# Reading a nanobody interface with a Brassicaceae S-protein homolog

The starting design is a 115-residue nanobody that sits with its CDR2 along the strands of its target, an S-protein homolog from Brassicaceae.

Target sequence: MNHLSCILFVMVLCVELGNAKPFAPNRLYFKNSLGPTNDLKIHCTFNKRDLGIFFVKPGNTEEFRFHGTFSLKNIIDCSLYQKPGPHAMIRAFKSSSGAFDHGKRNYWDAREDGIYFTHGKEVPKLEYKWII

Starting nanobody: QLQLVESGGGLVQAGGSMRLSCAASRNFEDYTVGWHRQAPGKQRELVAKIAFIVTTYADSVKGRFTISRDNTKNTVYLQMNSLKVEDTAVYYCAARYSTSSPWYWGQGTQVTVSS

Computed backbone of the complex, before any changes:
Amino acid sequence: MNHLSCILFVMVLCVELGNAKPFAPNRLYFKNSLGPTNDLKIHCTFNKRDLGIFFVKPGNTEEFRFHGTFSLKNIIDCSLYQKPGPHAMIRAFKSSSGAFDHGKRNYWDAREDGIYFTHGKEVPKLEYKWII
Amino acid sequence: QLQLVESGGGLVQAGGSMRLSCAASRNFEDYTVGWHRQAPGKQRELVAKIAFIVTTYADSVKGRFTISRDNTKNTVYLQMNSLKVEDTAVYYCAARYSTSSPWYWGQGTQVTVSS
Repeated sequence: MNHLSCILFVMVLCVELGNAKPFAPNRLYFKNSLGPTNDLKIHCTFNKRDLGIFFVKPGNTEEFRFHGTFSLKNIIDCSLYQKPGPHAMIRAFKSSSGAFDHGKRNYWDAREDGIYFTHGKEVPKLEYKWII
Repeated sequence: QLQLVESGGGLVQAGGSMRLSCAASRNFEDYTVGWHRQAPGKQRELVAKIAFIVTTYADSVKGRFTISRDNTKNTVYLQMNSLKVEDTAVYYCAARYSTSSPWYWGQGTQVTVSS
């Protein structure tokens, strides 16, 4: 009873303070920096639910937008495929308590030598190598 | 067996707004749904998509178009604001259950943006 009343109070307080959008969406980017004829195929799941296949042409970027709460575990796993041949399996996103409150920007960049990750404005880091 | 019917298209002045609706013949909550468009002489292109709770938009419409779904009405919407002449096309609603399933398409609705 106290926990339920506490949750309700917090929600009412946010509305009274004029919060029109309590959470900014999370944003997740997939860039294809492969060669000019090398399409990137991406197949993702959100908490094991199939999100389908996304194709990213060379030089292009695909953006996923989604909202969540800190009480909901949010995991996006993706398989990335070059045509033809190389592939990789990546943990594209994983939440923790509070991670969704900030509308974070997460950049994955498929390059010839591997898949780079950038969080916000940090320097890109090679996180995954292609499996041949 | 899934049927999709678009409505809401028509003629609108540049800078204006329009909302497209797509009614599904059954519950489509578990479907990936989206809007595509085809301008004369061009290939059909994805405009906006909802896959579970994830939305994606074409770069040309980000910030102007919003896709949403109302599962209680089995309907997906496309709110189009700040319309441009380049947005003139036939708009198609599309849905599929999984990556191994074919897309179901509506008949299309014409959107014409005049300058």

Every structure here is modelled, and every ranking is a prediction drawn from those models rather than a measurement. Numbering runs sequentially along each chain, not by an antibody scheme.

At the centre, binder Val54 nestles among target Phe46, Leu51, Phe64 and Phe66, with binder Ala51, Phe52 and Ile53 covering more of this hydrophobic patch. Around it, binder Asp30 and Lys62 form salt bridges with target Arg49 and Glu63, respectively. Each mutant is built on and compared with the baseline, the best design so far.

## 1. p.Thr32Ser

Removing a methyl group in CDR1 with p.Thr32Ser gives a mutant that ranks far lower than the start. Binder Thr32 only grazes target Leu51, yet with serine the nanobody cannot be placed reliably. So light a contact does not explain so large a drop.

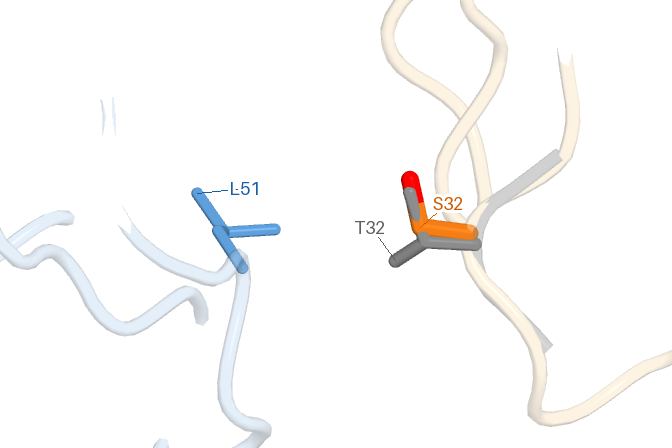
The p.Thr32Ser mutant is laid onto the earlier pose, with the old side chain gray, the new one orange and target Leu51 blue. Only one of the repeated predictions is pictured each time, with dashes for its possible hydrogen bonds; a bond that most other predictions lack is treated as absent in the text.

## 2. p.Thr55Glu

With p.Thr55Glu in CDR2, the mutant ranks far higher and becomes the baseline. Both residues make the same main-chain hydrogen bond to the backbone of target Arg65. Elsewhere, binder Ile53 gains contact with target Phe66, while binder Lys62 loses its salt bridge to target Glu63. Glutamate may let CDR2 settle better against the aromatic patch, though its own contacts do not account for the gain.

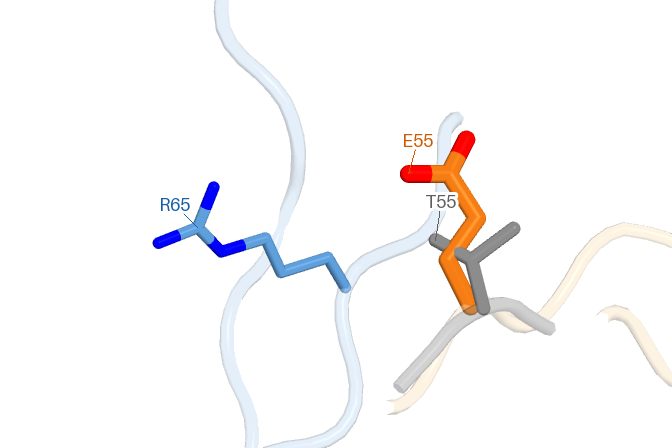
The p.Thr55Glu change is shown beside target Arg65.

## 3. p.Phe52Arg

The CDR2 change p.Phe52Arg ranks far lower. Arginine still lies against target Phe46 and Arg49, as phenylalanine does, but it brings a positive charge close to that of Arg49. Binder Val54 also loses target Phe46, and binder Thr99 loses target Gly52. Repulsion and the missing ring probably unsettle the surrounding fit.

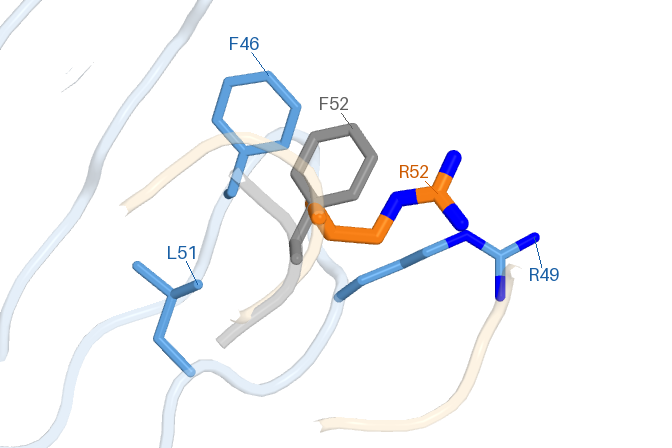
Target Phe46, Arg49 and Leu51 are drawn around p.Phe52Arg.

## 4. p.Ala51Arg and p.Ile53Asp

Together, p.Ala51Arg and p.Ile53Asp in CDR2 rank far lower. Binder Arg51 keeps alanine's contact with target Leu51 and adds a hydrogen bond to the backbone of target Asp50, while binder Glu55 gains a salt bridge to target Lys21. However, aspartate merely skims target Phe46 and Phe66, where isoleucine fits closely, and binder Thr56 loses target Phe54. The polar gains seem not to repay the lost packing, but neither change can be blamed alone.

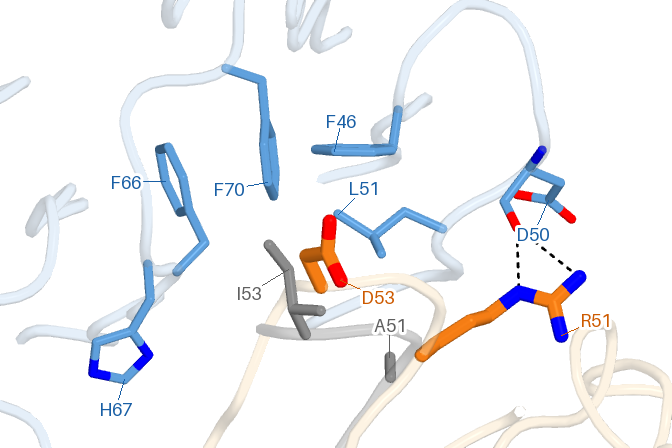
The changes p.Ala51Arg and p.Ile53Asp appear with target Phe46, Asp50, Leu51, Phe66, His67 and Phe70.

## 5. p.Glu55Asp

Shortening a side chain with p.Glu55Asp sends the mutant far lower in the ranking. The baseline's backbone bond to target Arg65 gives way to a complex too uncertain to interpret. Aspartate has glutamate's charge with one methylene fewer, so negative charge alone appears insufficient here.

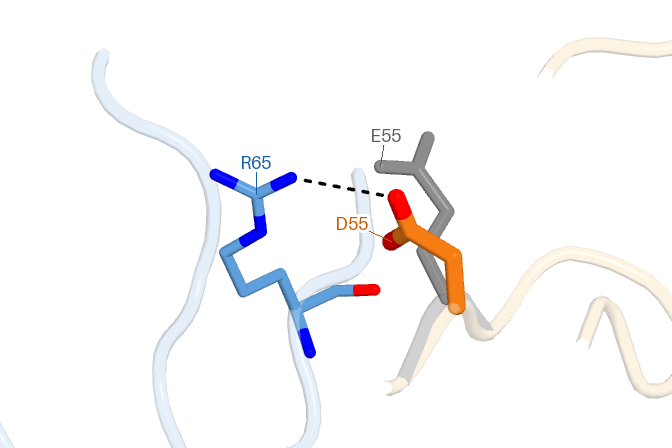
This view shows p.Glu55Asp with target Arg65.

## 6. p.Glu55Arg

The charge reversal p.Glu55Arg ranks far lower as well. The model finds no dependable arrangement, so the new contacts cannot be read. Since binder Glu55 pairs with the backbone of target Arg65, a long positive side chain there could plausibly meet repulsion or crowding.

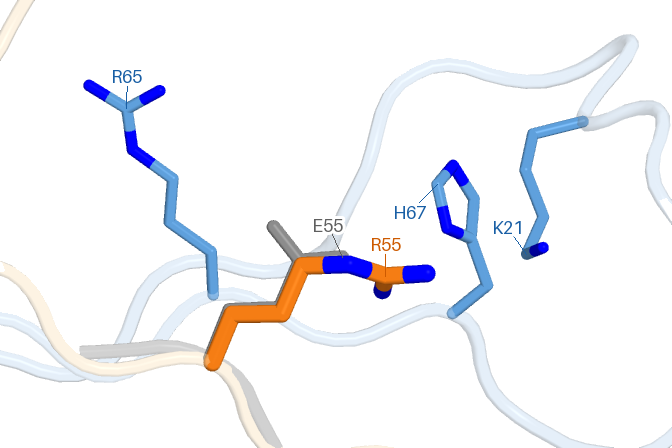
Laid onto the earlier pose, p.Glu55Arg is shown with target Lys21, Arg65 and His67.

## 7. p.Thr56Ser

A mutant carrying p.Thr56Ser in CDR2 ranks lower. Threonine rests against target Phe54, Glu62 and Phe64; serine keeps both aromatic contacts and hydrogen-bonds to the glutamate. Binder Tyr57 gains a backbone bond with target Glu63, but binder Ile53 slips off target Phe66. Threonine's branched side chain favors an extended backbone and may hold the segment in a better position for packing.

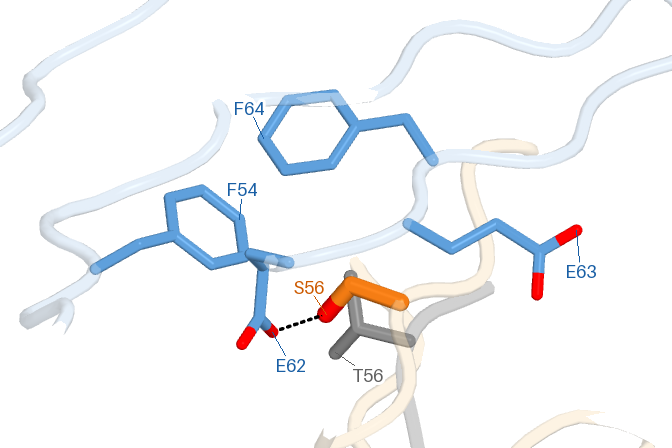
Target Phe54, Glu62, Glu63 and Phe64 frame p.Thr56Ser.

## 8. p.Glu55Gln

Exchanging acid for amide with p.Glu55Gln leaves the ranking about level, and the baseline keeps glutamate. Glutamine preserves the backbone hydrogen bond to target Arg65. Set beside threonine, aspartate and arginine, this suggests that the position favors a polar side chain of glutamate's length and shape, with no need for a charge.

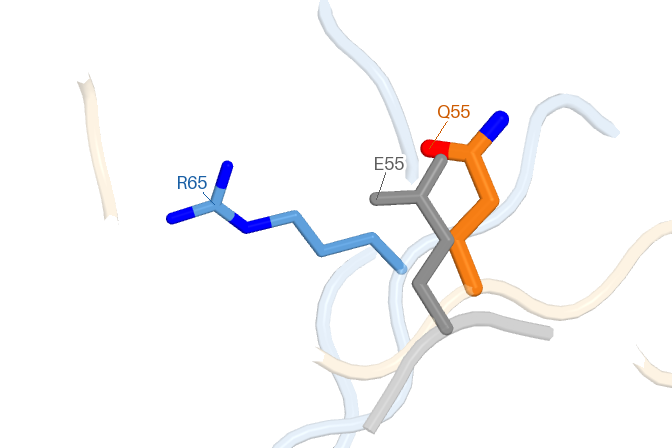
The p.Glu55Gln change is drawn next to target Arg65.

## 9. p.Lys49Leu and p.Glu55Tyr

Combining p.Lys49Leu and p.Glu55Tyr in CDR2 yields a far lower rank. In the baseline, binder Lys49 leans on target Phe54 and binder Glu55 pairs with target Arg65; the mutant has no trustworthy placement. Leucine is shorter than lysine and tyrosine bulkier than glutamate, and either or both could spoil the fit.

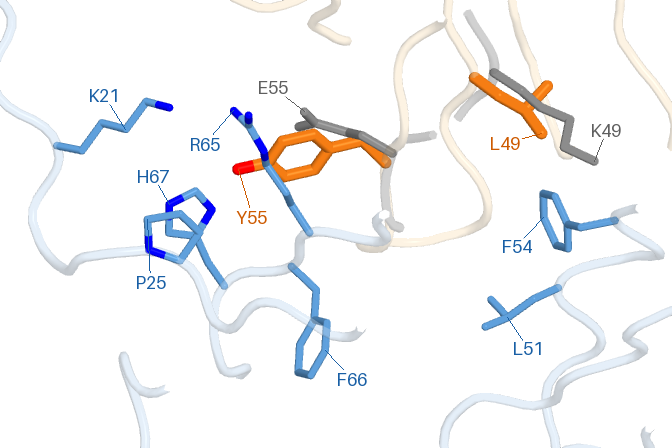
Both p.Lys49Leu and p.Glu55Tyr are shown among target Lys21, Pro25, Leu51, Phe54, Arg65, Phe66 and His67.

## 10. p.Thr56Asp

The p.Thr56Asp mutant ranks far lower. Its position on the target is uncertain, but threonine's surroundings suggest a reason. Aspartate would put a negative charge beside target Glu62 and the rings of target Phe54 and Phe64, while giving up threonine's branching as serine does.

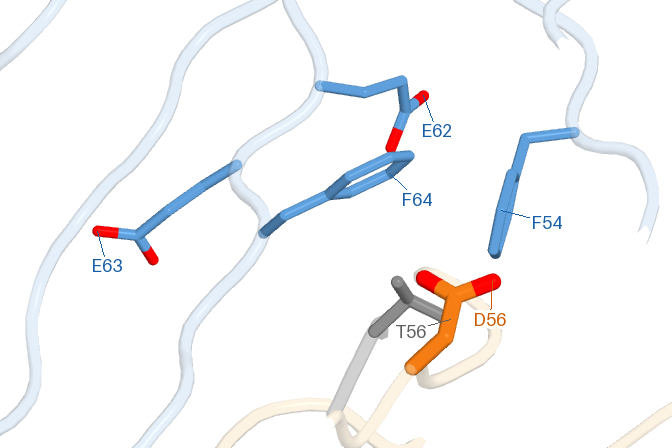
Here p.Thr56Asp appears with target Phe54, Glu62, Glu63 and Phe64.

## 11. p.Tyr57Trp

Enlarging a CDR2 ring with p.Tyr57Trp lowers the rank. Tryptophan lies against target Arg65 just as tyrosine does, and binder Glu55 even gains a salt bridge to that arginine. The contacts leave the decline unexplained, and show that an extra salt bridge does not guarantee better predicted binding.

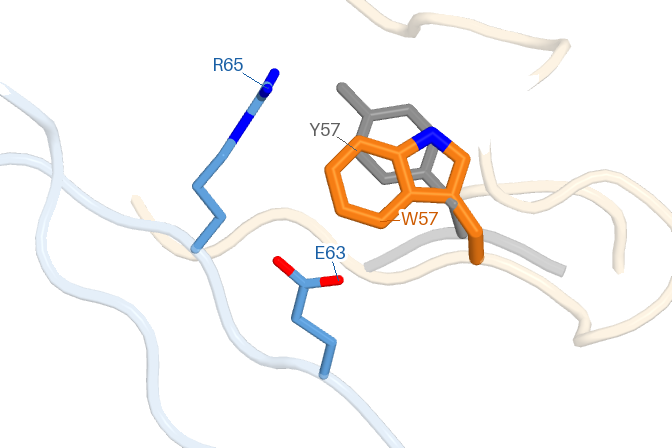
Target Glu63 and Arg65 accompany p.Tyr57Trp.

## 12. p.Glu55Asp and p.Tyr57Trp

When p.Glu55Asp and p.Tyr57Trp are made together, the mutant ranks far lower. Both baseline residues engage target Arg65, and with both replaced no credible complex emerges. The result resembles p.Glu55Asp alone, so tryptophan offers no rescue.

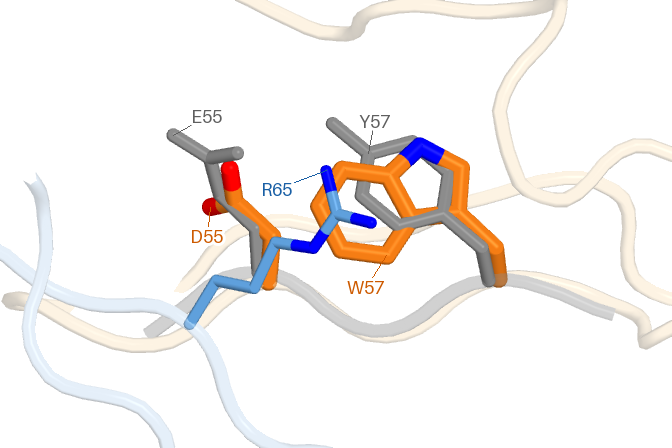
The mutant with p.Glu55Asp and p.Tyr57Trp is laid onto the earlier pose beside target Arg65.

## 13. p.Phe52Tyr

Adding a hydroxyl with p.Phe52Tyr ranks higher, and Tyr52 joins Glu55 in the baseline. The ring keeps the same partners, target Phe46 and Arg49, with no new hydrogen bond to explain the gain. A neutral ring with a polar tip may suit this partly aromatic, partly charged spot better than either phenylalanine or arginine.

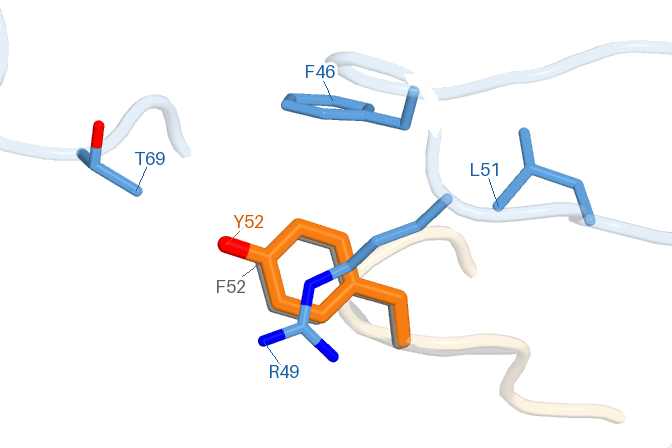
The p.Phe52Tyr change is shown with target Phe46, Arg49, Leu51 and Thr69.

## 14. p.Thr32Ser

Made on the current baseline, p.Thr32Ser ranks about the same and is not kept. Binder Thr32 now has no consistent partner, and serine only brushes target Leu51. The contrast with the first mutant suggests that a change's effect depends on its background, perhaps because the revised CDR2 holds the pose more securely.

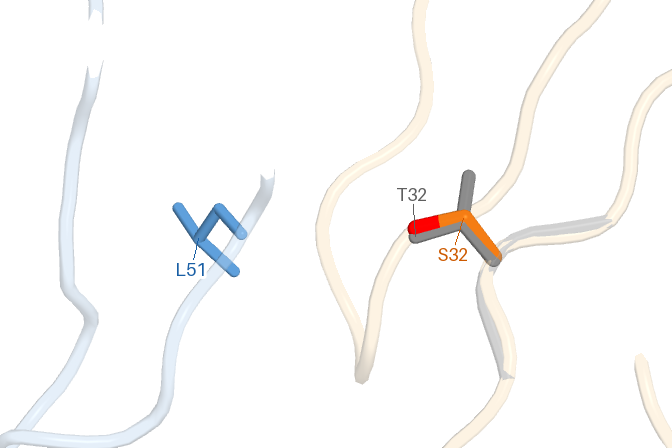
With the old binder laid onto the new pose, p.Thr32Ser appears near target Leu51.

## 15. p.Ser98Lys and p.Ser100Asn

The CDR3 pair p.Ser98Lys and p.Ser100Asn ranks higher, and both changes enter the baseline. Neither serine has a lasting target contact; binder Lys98 now grazes target Asp50, while binder Asn100 still lacks a steady partner. Between them, binder Thr99 trades its contact with target Gly52 for a hydrogen bond to target Asp50. That bond and a nearby positive charge may both help, but the two changes cannot be credited separately.

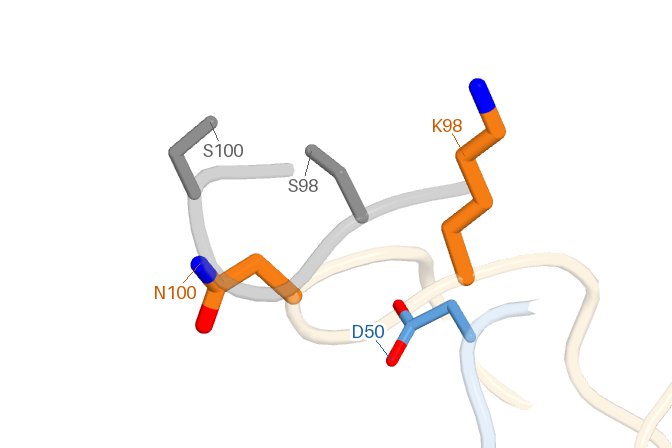
Target Asp50 is drawn with p.Ser98Lys and p.Ser100Asn.

## 16. p.Thr56Lys and p.Thr99Ser

With p.Thr56Lys in CDR2 and p.Thr99Ser in CDR3, the mutant ranks far lower. Binder Lys56 forms a salt bridge with target Glu62 but gives up threonine's contact with target Phe64, and binder Lys49 loses target Phe54. Binder Ser99 retains the contacts with target Asp50 and Ile53 and adds target Gly52. Lost packing against the rings is a plausible cause, although neither change is tested alone.

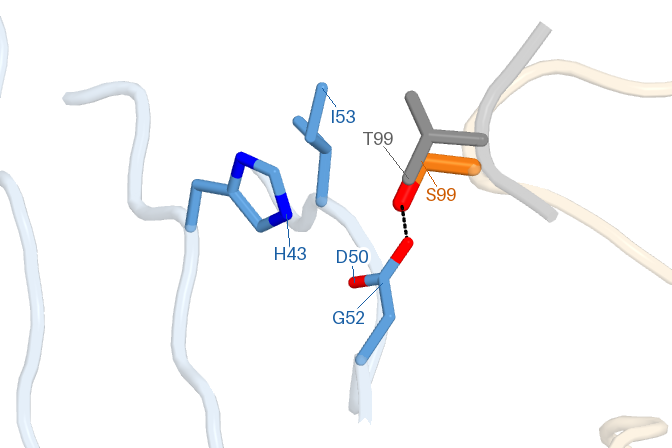
The p.Thr99Ser change appears with target His43, Asp50, Gly52 and Ile53.

## 17. p.Asp30Gln and p.Lys49Trp

Pairing p.Asp30Gln in CDR1 with p.Lys49Trp in CDR2 places the mutant far lower. The salt bridge from binder Asp30 to target Arg49 dwindles to a glancing contact, while tryptophan takes over lysine's place against target Phe54. The lost charge pair, the added bulk or both may be responsible.

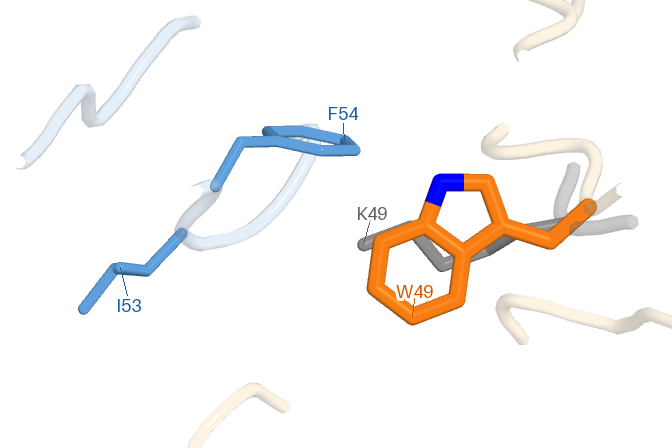
Target Ile53 and Phe54 are shown beside p.Lys49Trp.

## 18. p.Val54Tyr

The CDR2 mutant p.Val54Tyr ranks far lower. Valine fits among target Phe46, Leu51, Phe64 and Phe66, whereas with tyrosine the model cannot settle on a binding mode. The large ring is probably too much for a hollow that suits a compact hydrophobic side chain.

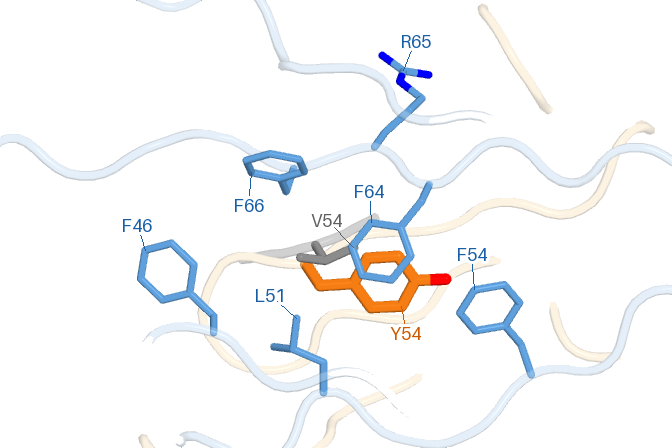
The p.Val54Tyr change is drawn among target Phe46, Leu51, Phe54, Phe64, Arg65 and Phe66.

## What this target wants from a binder

The best design overall is mutant 15, which carries p.Phe52Tyr, p.Thr55Glu, p.Ser98Lys and p.Ser100Asn. It ranks far higher than the start, and its interface is predicted with moderate confidence.

Final sequence: QLQLVESGGGLVQAGGSMRLSCAASRNFEDYTVGWHRQAPGKQRELVAKIAYIVETYADSVKGRFTISRDNTKNTVYLQMNSLKVEDTAVYYCAARYKTNSPWYWGQGTQVTVSS

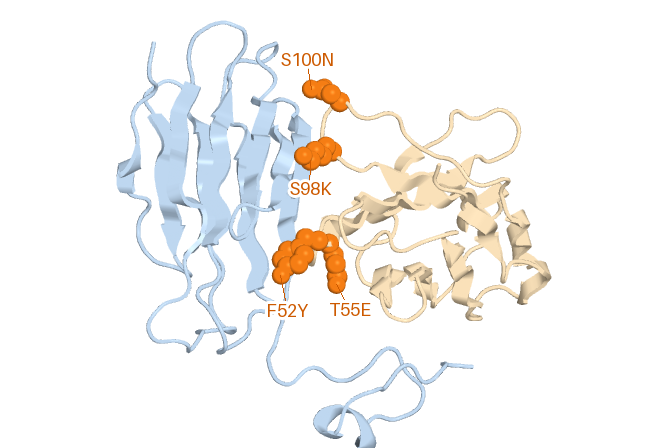
The whole final complex shows the target in pale blue and the binder in pale orange, with side chains that differ from the start as orange spheres.

The predictions favor an interface carried by CDR2. Binder Ala51, Ile53 and a compact Val54 cover the hydrophobic patch of target Phe46, Leu51, Phe64 and Phe66. Binder position 52 prefers a neutral ring, with tyrosine the best tried. Binder position 55 pairs with the backbone of target Arg65 and favors glutamate or glutamine, followed along the chain by threonine at 56 and tyrosine at 57.

At the rim, the favored design keeps binder Lys49 against target Phe54, and salt bridges from binder Asp30 and Lys62 to target Arg49 and Glu63. Its Thr99, flanked by Lys98 and Asn100, hydrogen-bonds to target Asp50.

In the binder, the predictions argue against bulk at 54, positive charge at 52, threonine, aspartate or arginine at 55, and aspartate at 56. More broadly, they disfavor trading packing for polar bonds: the mutants that gain a hydrogen bond or salt bridge while losing contact with the target's phenylalanines all rank lower.